User: The target is a bacterial 2-hydroxychromene-2-carboxylate isomerase: MMFLPVISYTLYHSSNSYIGTALLRRALRRFDSVELVRRPILVPRSMGVRVIDMLDGKDNRNAASYGLEDDRRWSERYRIPFKPLDAGTFNEWARRWATAKFEREELAARAFYAAEPAGRDALDDALFEAVWVEGLDVNEESTIRWAATRAELDPDRLWISINDGAGAVEAWAAVEDFLAAECPGVPTVMIRGERFFGKDRVDWIFNRCKELTADGKE
The starting design is a 64-residue minibinder: MFKFITKMLRLIKKLLFVSDDEFEKIIKEQAEEDGIDTDSDDYKDARDFLFLAKKGKKKKAENS
How does it sit on the target?

Expert: All structures here, and every verdict on whether an edit helps binding, are computed rather than measured.

From the binder's first helix, Phe2, Ile5, Thr6 and Leu9 gather around target Trp172, while Arg10 pairs with target Glu176. From its third helix, Phe49 also meets that tryptophan, Asp42 and Asp45 pair with target Arg45, and Lys55, Gly56 and Lys59 engage target Asp164.

User: What does Phe49Arg do in the first round?

Expert: It underperforms the start by a wide margin in silico. Phe49 rests against target Glu106, Ala168 and Trp172, whereas the arginine variant has no reliable placement. A flexible, charged side chain probably cannot replace a ring against the alanine and tryptophan. The start remains the baseline.

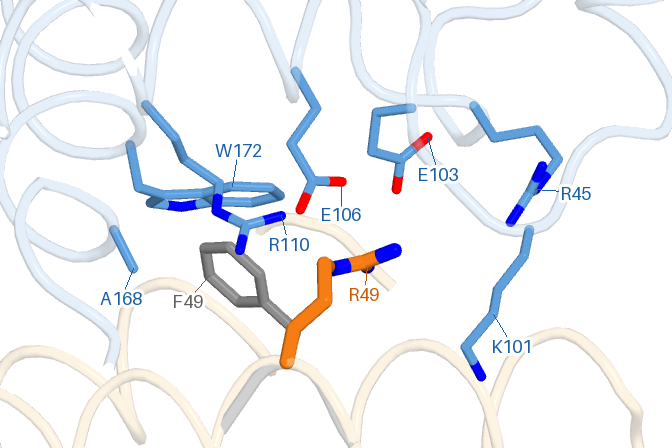
Phe49Arg overlaid on the earlier pose, with the old side chain gray, the new one orange and target residues, including Ala168 and Trp172, blue. These views use one predicted model apiece and draw its polar contacts as dashes; the text follows the consensus of the predictions, so the two can differ.

User: And Ala53Tyr, one turn along?

Expert: This also underperforms badly. Ala53 only grazes target Ala168 and Val169, and with tyrosine the pose becomes uncertain. There may be too little room for a ring.

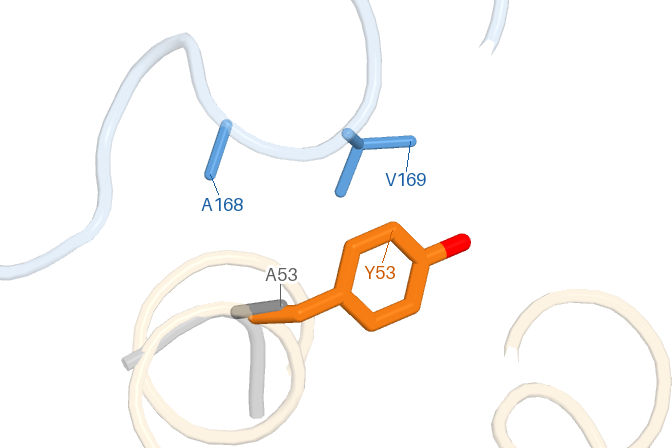
Ala53Tyr beside target Ala168 and Val169.

User: What about Thr6Ser with Leu9Ile, in the first helix?

Expert: The pair outperforms the start in silico and becomes the baseline. Ser6 keeps threonine's hydrogen bond to target Trp172 and adds one to target Glu176. Ile9 extends leucine's packing from the tryptophan to target Val169. Either edit could account for the gain.

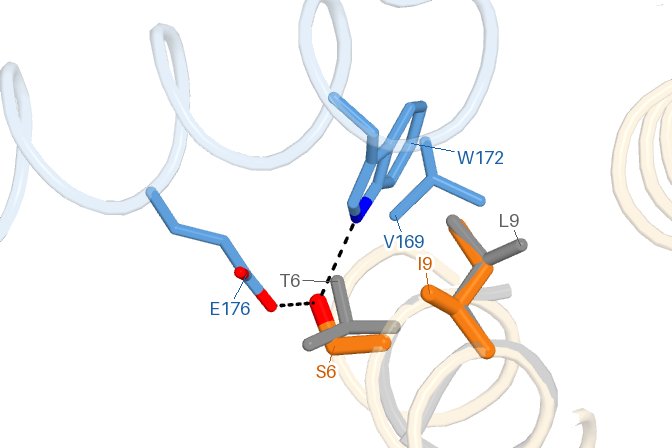
Thr6Ser and Leu9Ile with target Val169, Trp172 and Glu176.

User: How does Ile9Phe fare?

Expert: It falls far below the new baseline. Both side chains lie against target Val169 and Trp172, so the contacts don't explain the drop. A compact aliphatic group may simply fit better.

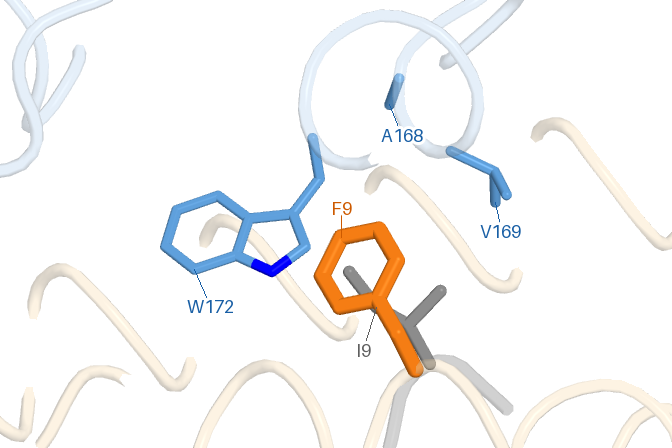
Ile9Phe near target Ala168, Val169 and Trp172.

User: And Ser6Arg with Ala53Gly?

Expert: Together they underperform severely, and no dependable pose emerges. Arginine may be too long to reproduce serine's hydrogen bonds to target Trp172 and Glu176, while glycine may loosen the third helix. Their effects can't be separated.

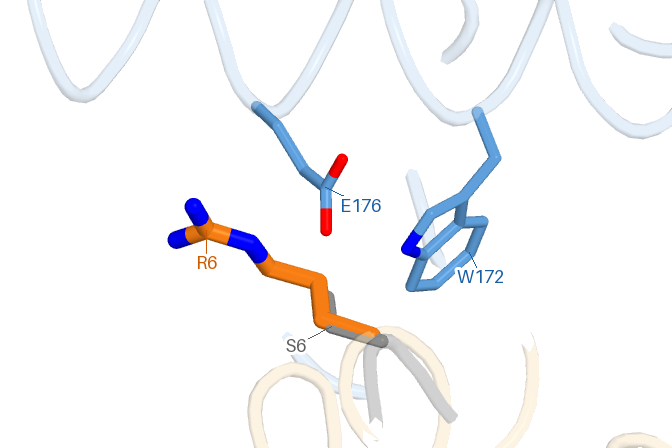
Ser6Arg superimposed on the earlier pose, by target Trp172 and Glu176.

User: What comes of Ser6Asp plus Lys57His?

Expert: A large predicted loss. Asp6 still hydrogen-bonds to target Trp172, but brings a negative charge close to target Glu176. His57 picks up packing with target Val169, which binder Ile9 loses. Charge repulsion is a plausible cause, though neither edit is isolated.

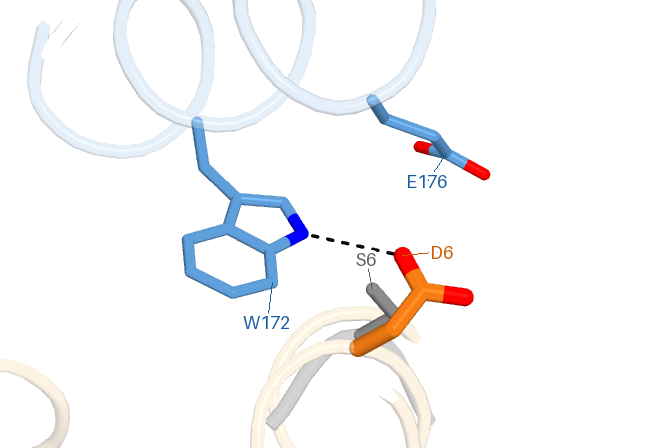
Ser6Asp next to target Trp172 and Glu176.

User: How about Phe2Tyr and Phe49Asn?

Expert: The variant underperforms heavily and cannot be placed with confidence. Phe2 normally nestles among target Pro44, Trp172, Val175, Glu176 and Leu179, a largely nonpolar patch that may not welcome a hydroxyl. Asparagine also removes the ring at binder position 49, which might be damaging enough alone.

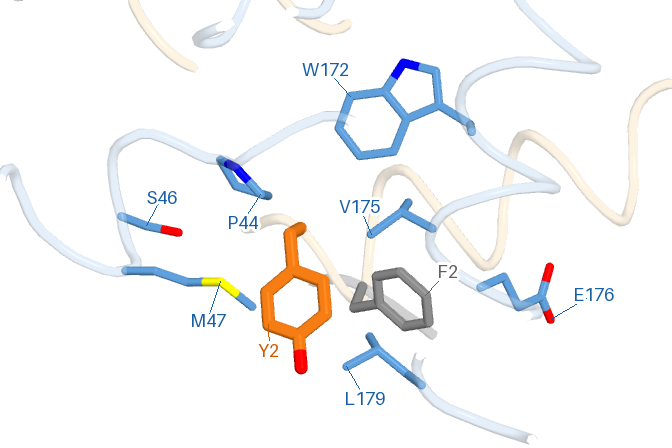
Phe2Tyr among target Pro44, Trp172, Val175 and Leu179.

User: What happens with Lys57Ala?

Expert: It outperforms the baseline in silico and is carried forward with Ser6 and Ile9. Lys57 touches target Val169 and Glu170 in the starting design, but by now has no lasting partner, and neither does alanine. Elsewhere, binder Asp42 gains a salt bridge to target Arg50, while some packing on target Val169 and Arg110 disappears. The contacts give no clear explanation; alanine may help by favoring the helix.

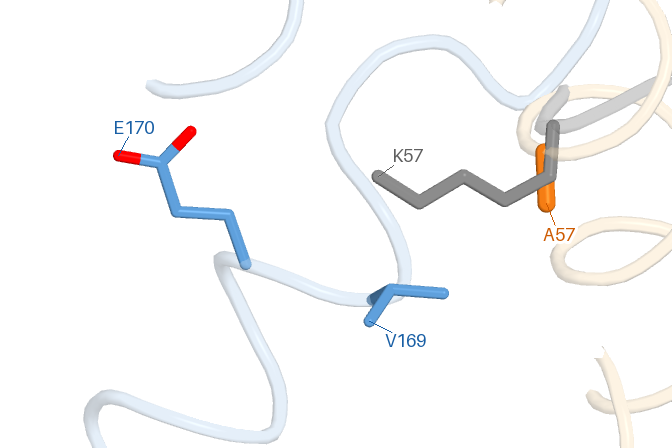
Lys57Ala with target Val169 and Glu170.

User: And Phe49Tyr with Glu62Asp?

Expert: They come out level with the baseline and are not kept. Tyr49 gives up phenylalanine's contact with target Phe102, but stays against target Ala168 and Trp172 and hydrogen-bonds to the alanine's backbone. Preserving the ring probably explains the tolerance. Binder position 62 has no stable contact either way.

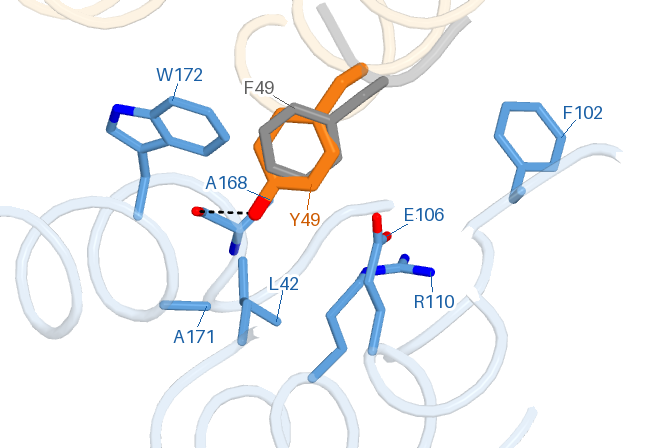
Phe49Tyr amid target Phe102, Ala168 and Trp172.

User: What does a round with Ile5Trp and Phe49Ile give?

Expert: A design that greatly underperforms, with no trustworthy pose. Both original residues lean on target Trp172. Tryptophan may crowd it, and isoleucine lacks the flat face of Phe49, so either could be responsible.

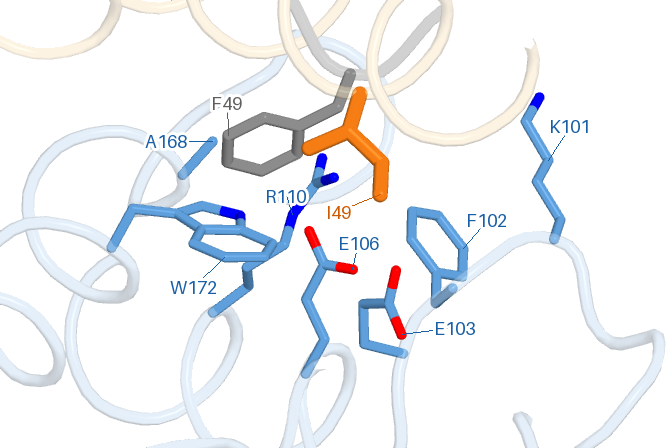
Phe49Ile near target Phe102, Ala168 and Trp172.

User: And Ile5Tyr with Gly56Ser?

Expert: These underperform sharply too. Tyr5 trades isoleucine's packing on target Trp172 for a hydrogen bond to target Glu106. Ser56 merely brushes target Asp164, where glycine makes a backbone-to-backbone hydrogen bond. The binder shifts, and its Phe2 leaves target Trp172, Val175 and Glu176. Added bulk at either site could drive that movement.

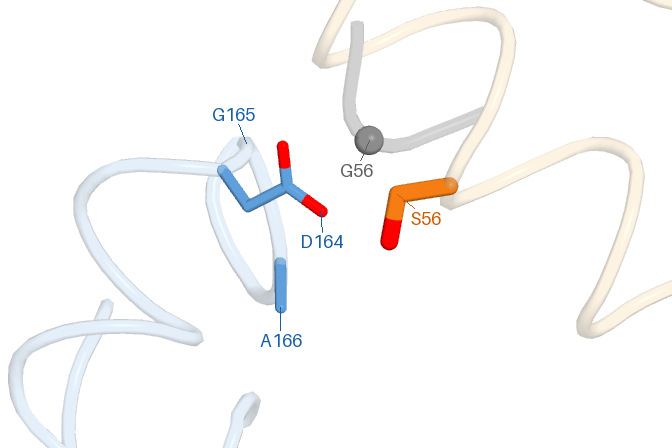
Gly56Ser beside target Asp164, Gly165 and Ala166.

User: What about Asn63Ala?

Expert: The prediction is essentially unchanged, so the baseline stays. This position lies near the binder's C-terminus, where neither side chain holds on to the target.

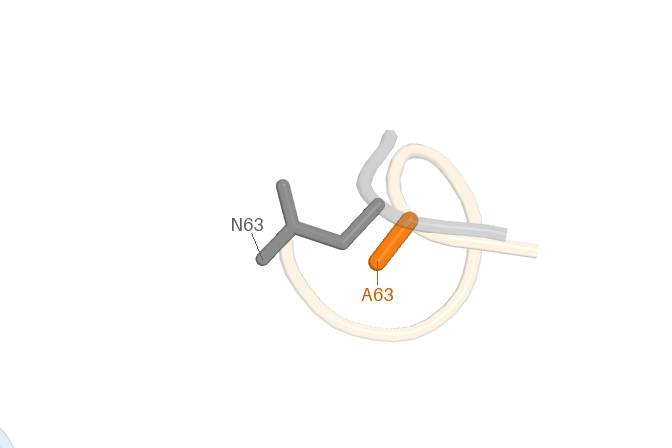
Asn63Ala, with no target residue close enough to draw.

User: How do Ser19Thr and Asp45Asn do?

Expert: They roughly match the baseline and are not adopted. Binder position 19 sits in a loop with no regular target contact before or after. Asp45 pairs with target Arg45 and lies against target Phe102, whereas neutral asparagine only skims that region. New packing elsewhere, including binder Phe49 on target Glu106, may compensate.

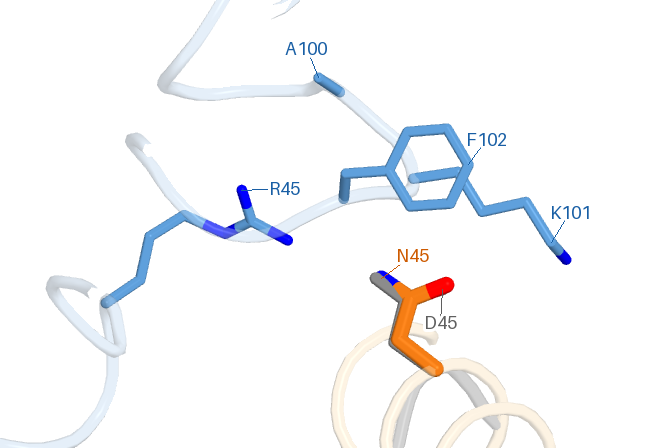
Asp45Asn, from the paired edit, near target Arg45 and Phe102.

User: And Asp45Asn alone?

Expert: Again a tie, leaving the baseline in place. The salt bridge to target Arg45 goes, as does that from binder Asp42 to target Arg50, while binder Lys60 finds target Glu170. Those arginine pairings appear dispensable, or at least replaceable.

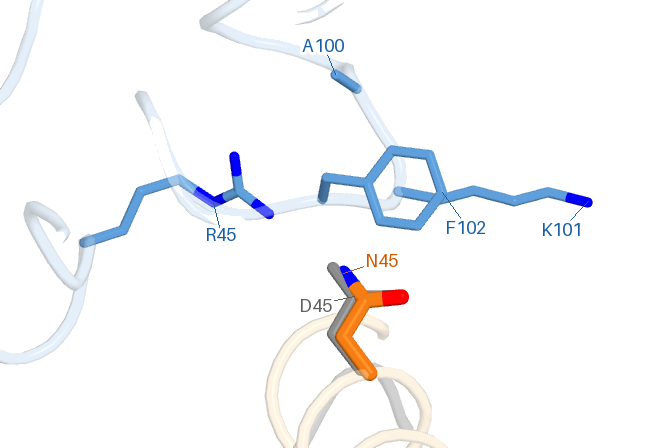
Asp45Asn alone, with target Arg45, Ala100, Lys101 and Phe102.

User: What about Ile5Phe with Asp45Tyr?

Expert: In silico, this pair underperforms by a long way. Phe5 still meets target Trp172, but Tyr45 exchanges aspartate's partners for target Glu103 and Glu106, and binder Phe49 comes off the tryptophan. That lost packing may be the cost, though it can't be pinned on one edit.

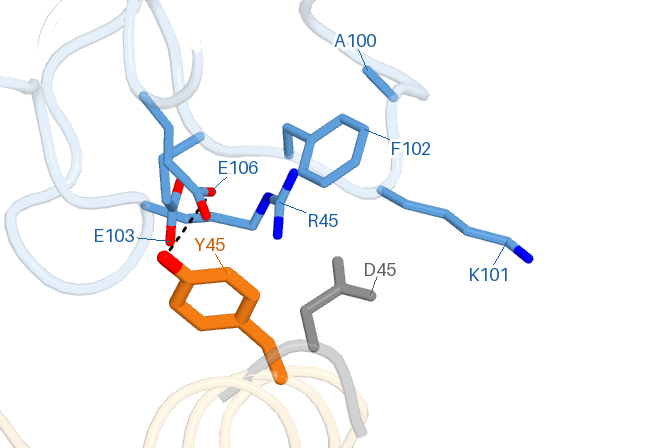
Asp45Tyr among target Arg45, Glu103 and Glu106.

User: And Asp42Pro?

Expert: It underperforms, though less drastically. Pro42 loses the salt bridge to target Arg50 and scarcely reaches target Ser46, and binder Asp45 parts from target Arg45. Since Asp45Asn sheds both bridges without penalty, proline's disturbance of the third helix may matter more.

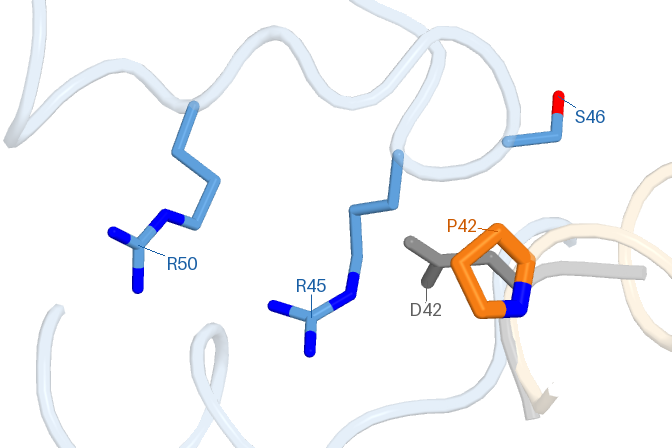
Asp42Pro by target Arg45, Ser46 and Arg50.

User: Which design is best overall?

Expert: The one carrying Thr6Ser, Leu9Ile and Lys57Ala, which far outperforms the start in silico and has a confidently predicted interface: MFKFISKMIRLIKKLLFVSDDEFEKIIKEQAEEDGIDTDSDDYKDARDFLFLAKKGAKKKAENS

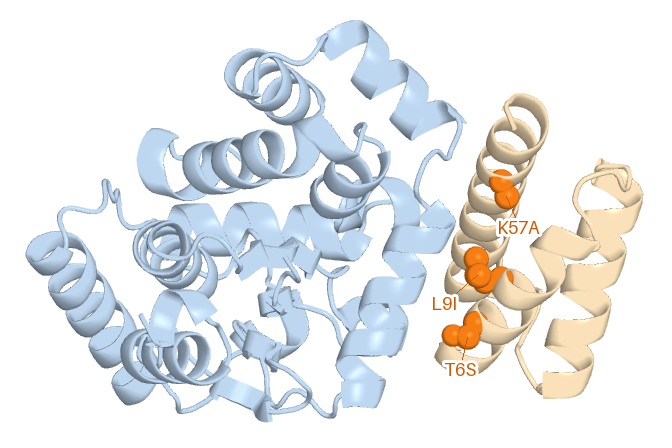
The final complex, with the target pale blue, the binder pale orange and side chains that differ from the start as orange spheres.

User: So what does this target want from a binder?

Expert: The predictions favor close packing around target Trp172: phenylalanine at binder position 2, isoleucines at 5 and 9, and phenylalanine or tyrosine at 49. A small, neutral serine at 6 hydrogen-bonds to both that tryptophan and target Glu176, and alanine suits binder positions 53 and 57. The best model also holds target Asp164 through binder Gly56, Lys55 and Lys59, and target Glu176 through binder Arg10, although those basic residues are never varied. Binder position 45 accepts aspartate or asparagine.

They disfavor Ile9Phe, Phe49Arg, Ala53Tyr and Asp42Pro. Aromatics at binder position 5, charge at 6, tyrosine at 2 or 45, glycine at 53 and serine at 56 also look risky, though that evidence comes only from paired edits.